# Side-chain changes in a minibinder against a DUF2750 protein

A tryptophan set in a β-strand, just after a run of acidic residues, is the landmark of the site considered here. It belongs to the target, a DUF2750 domain-containing protein from Alteromonadaceae, whose nearby helices mix further carboxylates with aromatic and aliphatic side chains.

Target sequence: MNETHQALLEFANKIKQSQTMWGLTADEAEEDWVVVDSQEFENTEVLLVWSSQQAAQATCTDEWADYKPTSIPVAEYFDFWLEELGKDGVRIGTDWQDDQHNTEAEMVELARVLVESGVYQDQ

The starting minibinder has 70 residues: QSLLELSRNPAFSNIERLFIIIAWLEEVERLGLTEERRRERERRGGIRIDPKRGIRLYVFDGERIAARRQ

Predicted complex (target, then binder):
């Protein structure tokens, strides 16, 4: 098990009860979502998600102050995000913290971990 | 794209749909289409700079969002 996989398992465990992760949006229509440049690949965006609303809110300081923590339910991750962002090569960054070495992964890697850990359950 | 259309068949369970989507994404990557799709998205304005802060935003097509939420 590598460091990335371990971090994804920890993230999955943190969201198991709530069944949601949290991104940041810039507008009321929830159409504009914060991404950053990948630390690993050129020309690659990373969607930032946090394991709690509070963790996402903590990043909303200084130039980020006007962004809003916005729920991404686990079911929506599978029904919409995986397909729409995965086809464009967008990666996912979990529990991102400024000025630190952060975990980023392929969106299918997080999807596999969510199934493997039992967080995503067939309904 | 036939795999993606297949994934939308309501007869499949969520797990089956997941595997179909994963297979489709792997095929897109195998054919080298991910970079082409990223460039096309940029031409359409799917990434924009927040004019107040210079921060990058992933912008969804509003029509697609409405369709997916139905």

All structures and outcomes are computed rather than measured, with each effect on binding inferred from a predicted complex. Every mutant is made from, and compared with, the best design so far, called the template.

## G62K

Bearing G62K, the binder is predicted to bind more strongly. The starting design cannot be placed reliably on the target, whereas the mutant rests K62, in its fourth helix, against target E31. Lysine plausibly suits this acidic loop, and it may also steady the helix better than glycine. The mutant becomes the template.

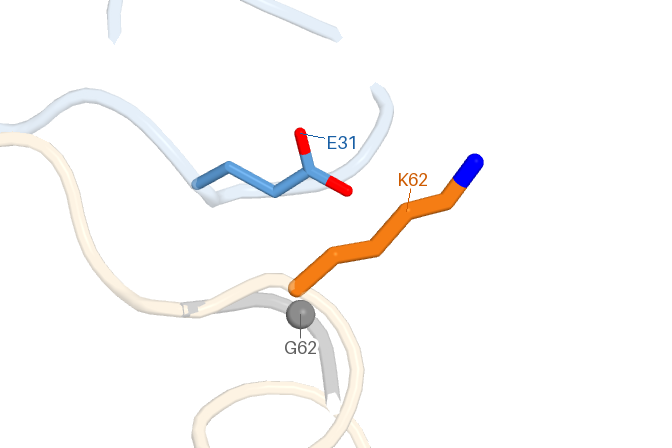
G62K beside target E31, with the old side chain gray, the new one orange and target residues blue. Throughout, dashed lines are the polar contacts of just the one model drawn; the text follows the consensus of the predictions, so the two can differ.

## I47K/Y58H

With I47K/Y58H, modelled engagement is greatly reduced. In the template's strands, I47 touches target E45, while Y58 pairs its backbone with target W33, packs against L85 and V90, and hydrogen-bonds to D88. The mutant has no dependable placement. A smaller, more polar histidine may fill the tyrosine's site poorly, but the lysine could also be responsible. Neither change is kept.

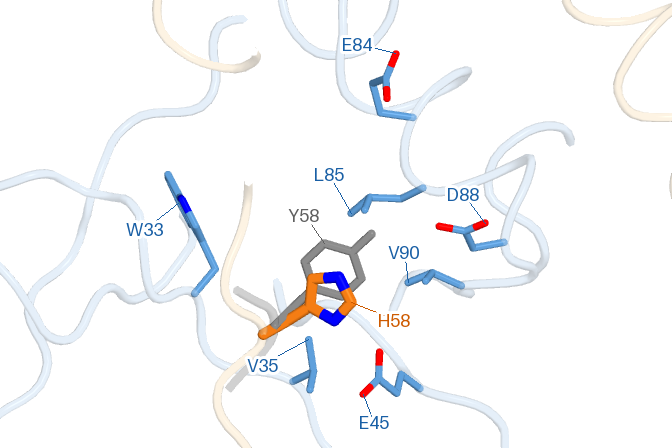
Y58H among target W33, V35, E45, L85, D88 and V90.

## N14R/R53T

The N14R/R53T mutant looks, in prediction, neither better nor worse than the template. In binder helix 2, position 14 exchanges a backbone hydrogen bond to target D122 for a salt bridge with D79. Loop position 53 loses its salt bridge with target D66, but still touches E63 and now hydrogen-bonds to Y67. Gains and losses may cancel, and the template stands.

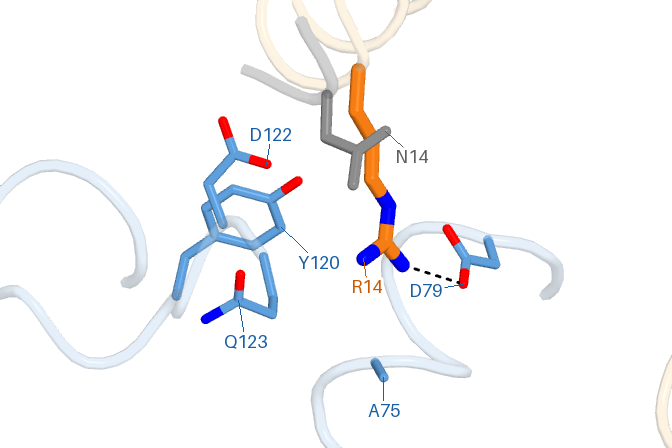
N14R with target D79, Y120 and D122.

## L18V/R37Y

For L18V/R37Y, predicted binding is sharply up. In helix 2, valine retains the leucine's contact with target F78 and meets Y120 in place of V115. In helix 3, tyrosine lies against target K87 and D88, where arginine reached only K87, and nearby binder T34 gains contact with K87 and G89. Removing a positive charge beside the target lysine may help, as may the valine's fit, but their contributions cannot be separated. Both are carried forward.

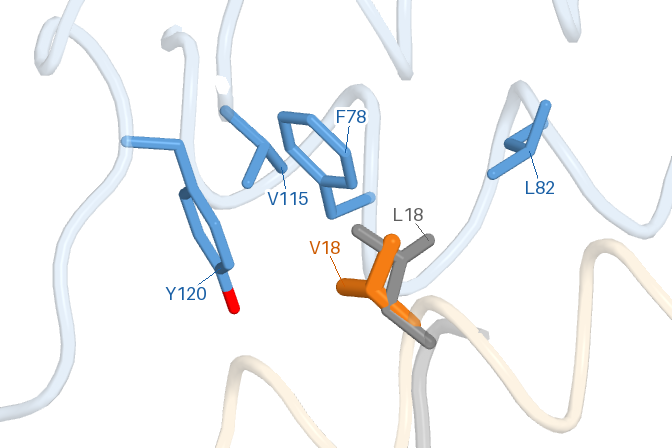
L18V with target F78, L82, V115 and Y120.

## T34S

When T34S is modelled, it appears to leave binding essentially unaffected. The threonine, in helix 3, lies against target K87, D88 and G89. Serine keeps the D88 contact and hydrogen-bonds to the K87 backbone, perhaps compensating for the missing methyl group. The template retains threonine.

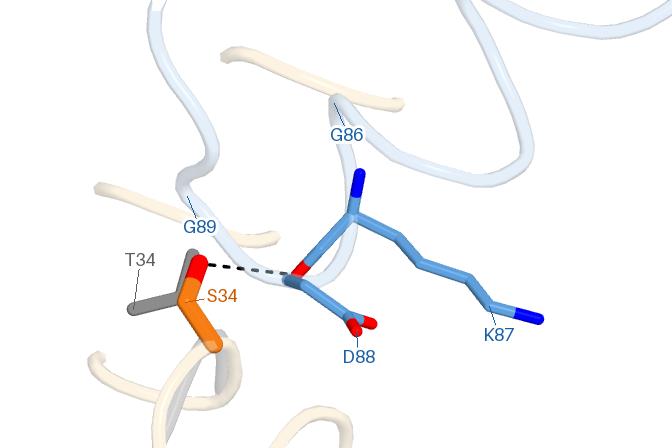
T34S beside target G86, K87, D88 and G89.

## R41S

Carrying R41S, the binder is expected to bind less strongly. From helix 3, R41 forms salt bridges with target E84 and D88 and hydrogen-bonds to the E84 backbone. Serine manages only a hydrogen bond to D88, and binder T34 and Y37 lose some packing. The site probably favors arginine's reach and charge, and R41 stays.

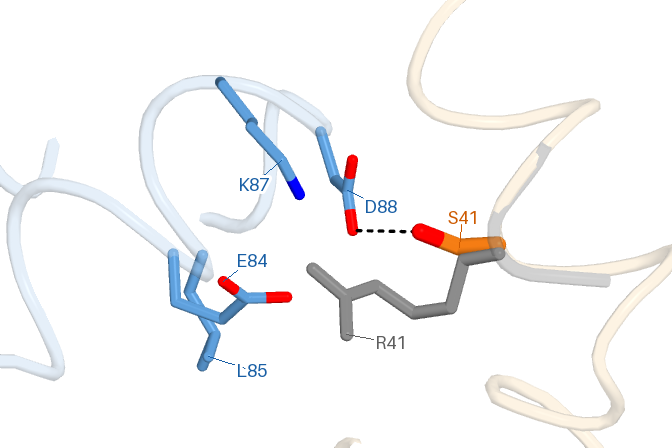
R41S with target E84, L85, K87 and D88.

## R64E

The computed effect of R64E is improved engagement. In helix 4, arginine's salt bridge with target E84 gives way to a glutamate that leans on F80 and sits near the like charge of E84. Binder I21 also gains contact with target E83. Charge pairing alone would suggest the opposite result, so the altered packing may outweigh the repulsion. The change joins the template.

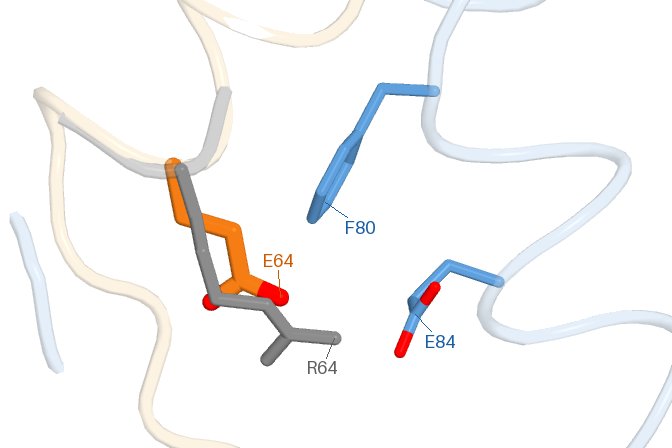
R64E beside target F80 and E84.

## R17F

The R17F mutant looks like a far worse binder in prediction. Neither side chain at this helix 2 position holds a persistent target contact, so direct interactions do not explain the result. Elsewhere, binder R8 and K52 lose their salt bridges with target E83 and D66, and binder R38 loses its packing against D88. An indirect effect on the fold or its seating is possible. R17 is retained.

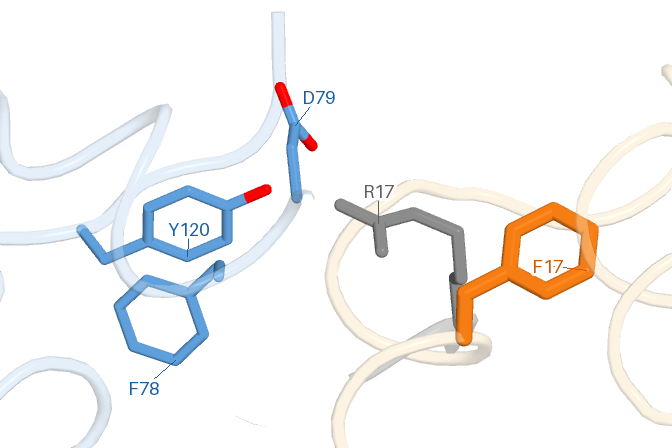
R17F with target F78, D79 and Y120.

## I15P

With I15P, computed binding is down. The isoleucine, early in helix 2, nestles against target V115, Y120, Q121 and D122 and makes a backbone hydrogen bond to D122. Proline merely touches D122, and binder S13 loses its own hydrogen bond to that residue. Proline's shorter reach and lack of an amide hydrogen probably both matter. The change is dropped.

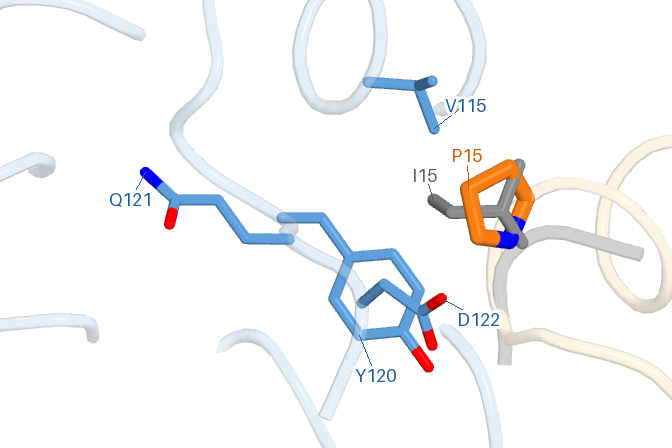
I15P among target V115, Y120, Q121 and D122.

## E26H/V59Q

Modelling E26H/V59Q suggests impaired binding. In helix 2, E26 forms a salt bridge with target R112, whereas histidine only grazes V108 and R112. In strand 2, glutamine hydrogen-bonds to target D32, which valine scarcely reaches. The lost charge pair is a plausible cause, although neither change is examined alone and binder I21 and T34 also lose packing. The template is unchanged.

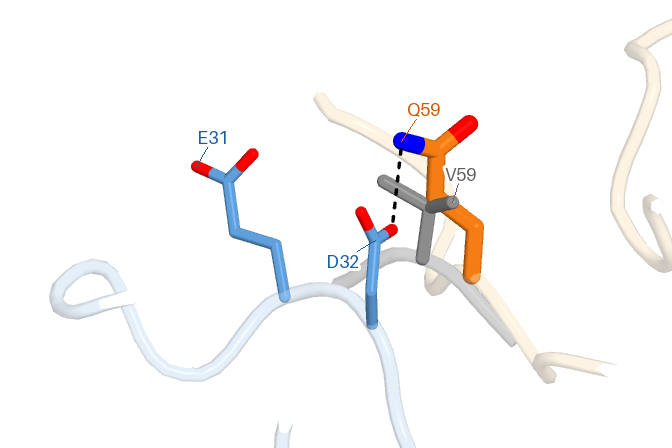
V59Q beside target E31 and D32.

## R41I/V59S

Bearing R41I/V59S, the binder is predicted to bind much less strongly. Isoleucine gives up the arginine's salt bridges with target E84 and D88 and just brushes D88, while serine adds a hydrogen bond to target D32. The loss agrees with R41S, but position 59 may share the cost, since both mutants with a polar residue there fall behind and show the same shifts elsewhere. Neither change is adopted.

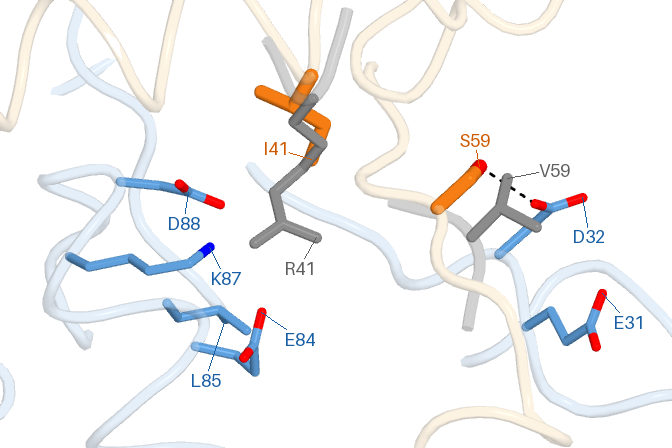
R41I/V59S with target E31, D32, E84 and D88.

## R69Q

After R69Q, predicted engagement is comparable to the template's. Arginine and glutamine both rest against target D79 from the end of helix 4, and neither forms a salt bridge, so the charge seems dispensable. Binder I21 loses contact with target E83 without evident cost. The template keeps R69.

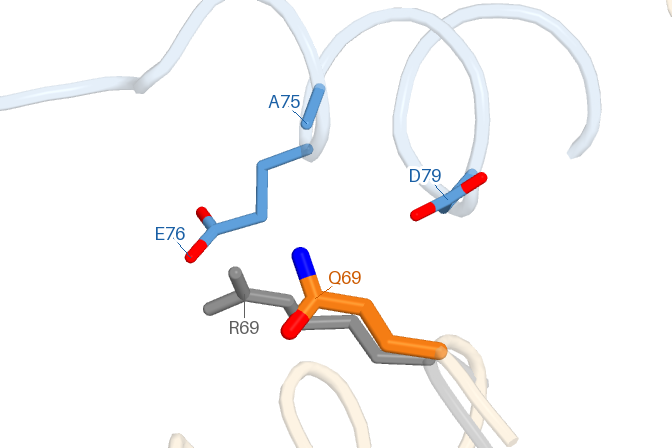
R69Q near target A75, E76 and D79.

## E29K

The modelled E29K mutant looks no stronger and no weaker than the template. Glutamate in helix 2 sits near the like charge of target E106, and lysine turns that encounter into a salt bridge. The pairing may bring little because water screens exposed charges and fixing a flexible side chain costs entropy. The change is not carried forward.

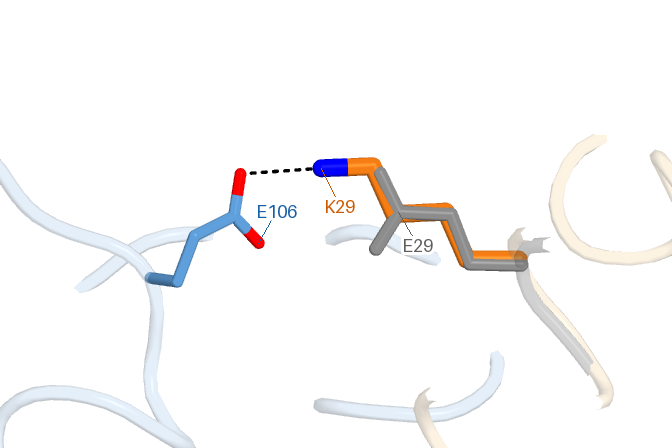
E29K beside target E106.

## I21L

For I21L, the prediction is that binding goes up. Both isomers pack from helix 2 against target L82 and E83. Elsewhere, binder R68 gains packing against target E84, while binder W24 and F60 lose contact with E83 and E84, respectively. These exchanges do not clearly explain the gain, though leucine's shape or greater helix propensity may contribute. This mutant becomes the template.

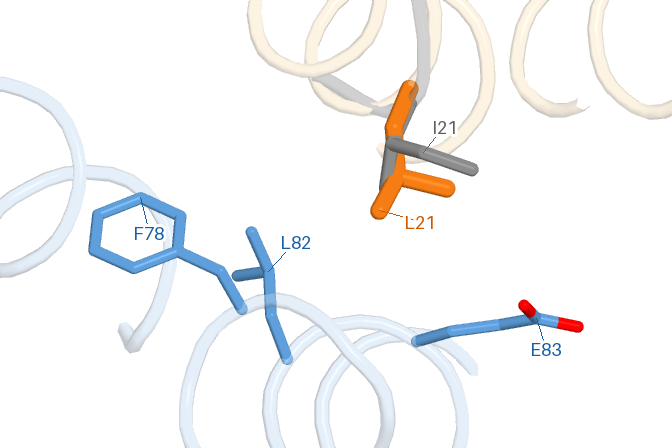
I21L with target F78, L82 and E83.

## Y37W

In the model, Y37W appears to leave binding much as it was. Tryptophan lies against target K87 and D88 just as tyrosine does, suggesting that the smaller ring already covers the useful surface. Tyrosine remains in helix 3.

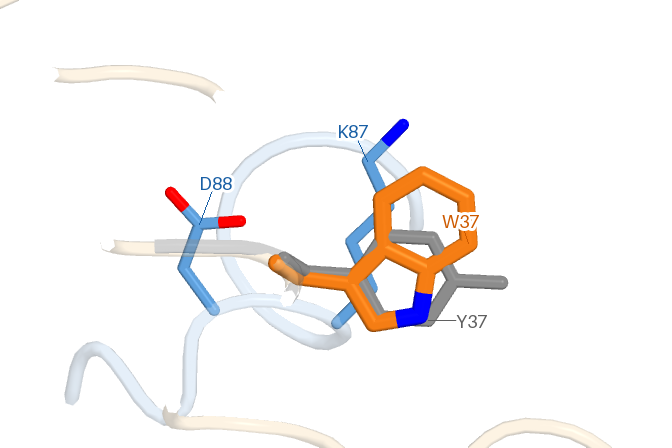
Y37W beside target K87 and D88.

## R53K/F60Y

With R53K/F60Y in its loops, the binder is expected to bind less strongly. Lysine preserves the contacts with target E63 and Y67 but lacks arginine's salt bridge with D66. Tyrosine, like phenylalanine, pairs its backbone with target E31 and packs against F80, W81 and L85. The missing bridge or a hydroxyl in hydrophobic surroundings could be responsible, although N14R/R53T loses the same bridge without a net penalty. Both changes are set aside.

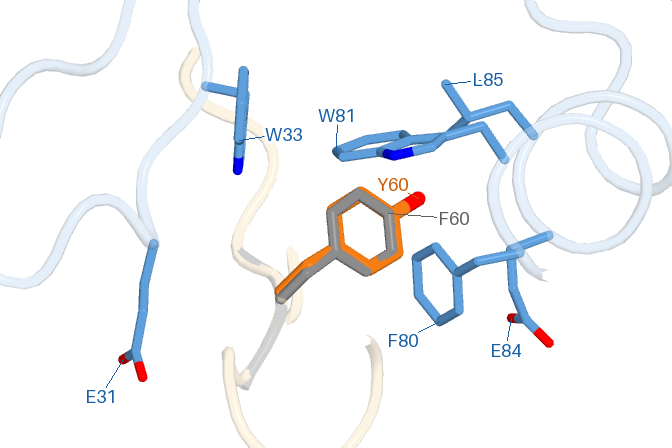
F60Y among target E31, W33, F80, W81 and L85.

## F19V

F19V leaves computed engagement about level with the template's. Phenylalanine in helix 2 touches target V115, whereas valine makes no lasting target contact. Binder I55 meanwhile gains contact with target W64, so the ring's contribution is probably either minor or offset. F19 stays.

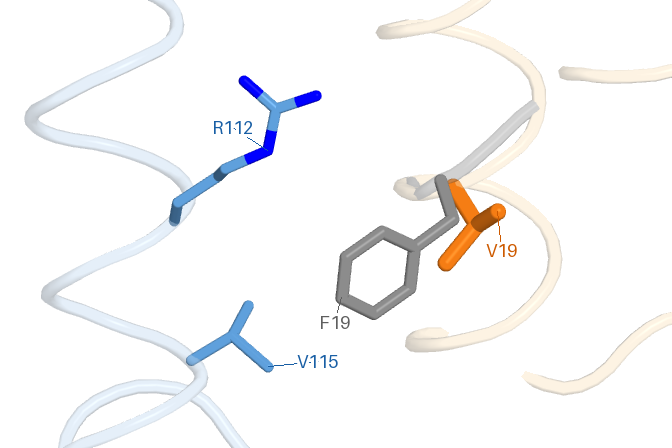
F19V with target R112 and V115.

## The resulting design

The best design overall is G62K/L18V/R37Y/R64E/I21L, which has a confidently modelled interface and is predicted to bind far better than the starting sequence.

Its sequence is: QSLLELSRNPAFSNIERVFILIAWLEEVERLGLTEEYRRERERRGGIRIDPKRGIRLYVFDKEEIAARRQ

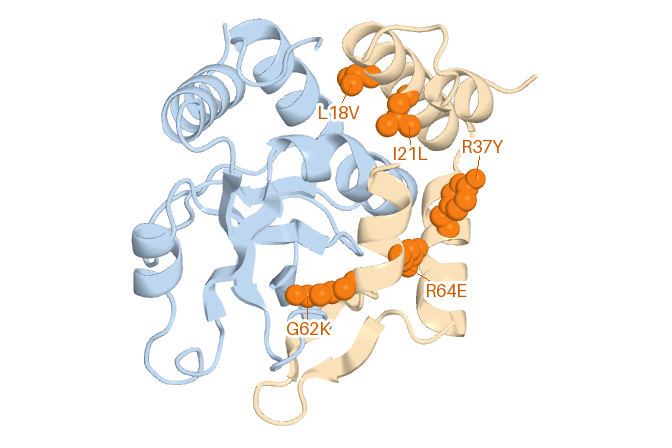
The whole final complex, with the target pale blue, the binder pale orange and side chains that differ from the start as orange spheres.

## What the target wants from a binder

The predictions favor a binder that pairs a strand with the target and packs hydrophobic side chains against its helices. Binder R56, Y58 and F60 make backbone hydrogen bonds to target V35, W33 and E31, respectively. The Y58 ring covers target L85 and V90, and the F60 ring meets F80, W81 and L85. Helix 2 supplies an aliphatic face, with I15 against the target's C-terminal segment, V18 against F78 and Y120, and L21 against L82 and E83. Either tyrosine or tryptophan serves at binder position 37, although the gain from tyrosine is seen only together with V18.

Charge is favored selectively. Arginine suits binder position 41, between target E84 and D88, and lysine suits position 62, beside the acidic loop. Yet glutamate outperforms arginine at binder position 64, and a new salt bridge from position 29 brings no clear benefit. Positions 19, 34 and 69 tolerate the replacements examined.

The predictions argue against serine at binder position 41, proline at 15 and phenylalanine at 17, even though the last has no stable target contact. They also disfavor I47K/Y58H, E26H/V59Q, R41I/V59S and R53K/F60Y, with the blame within each pair unresolved. The cautious course is to preserve the binder's Y58 and F60 rings, its nonpolar strand residues I47 and V59, and the salt bridges made by E26, R41 and R53.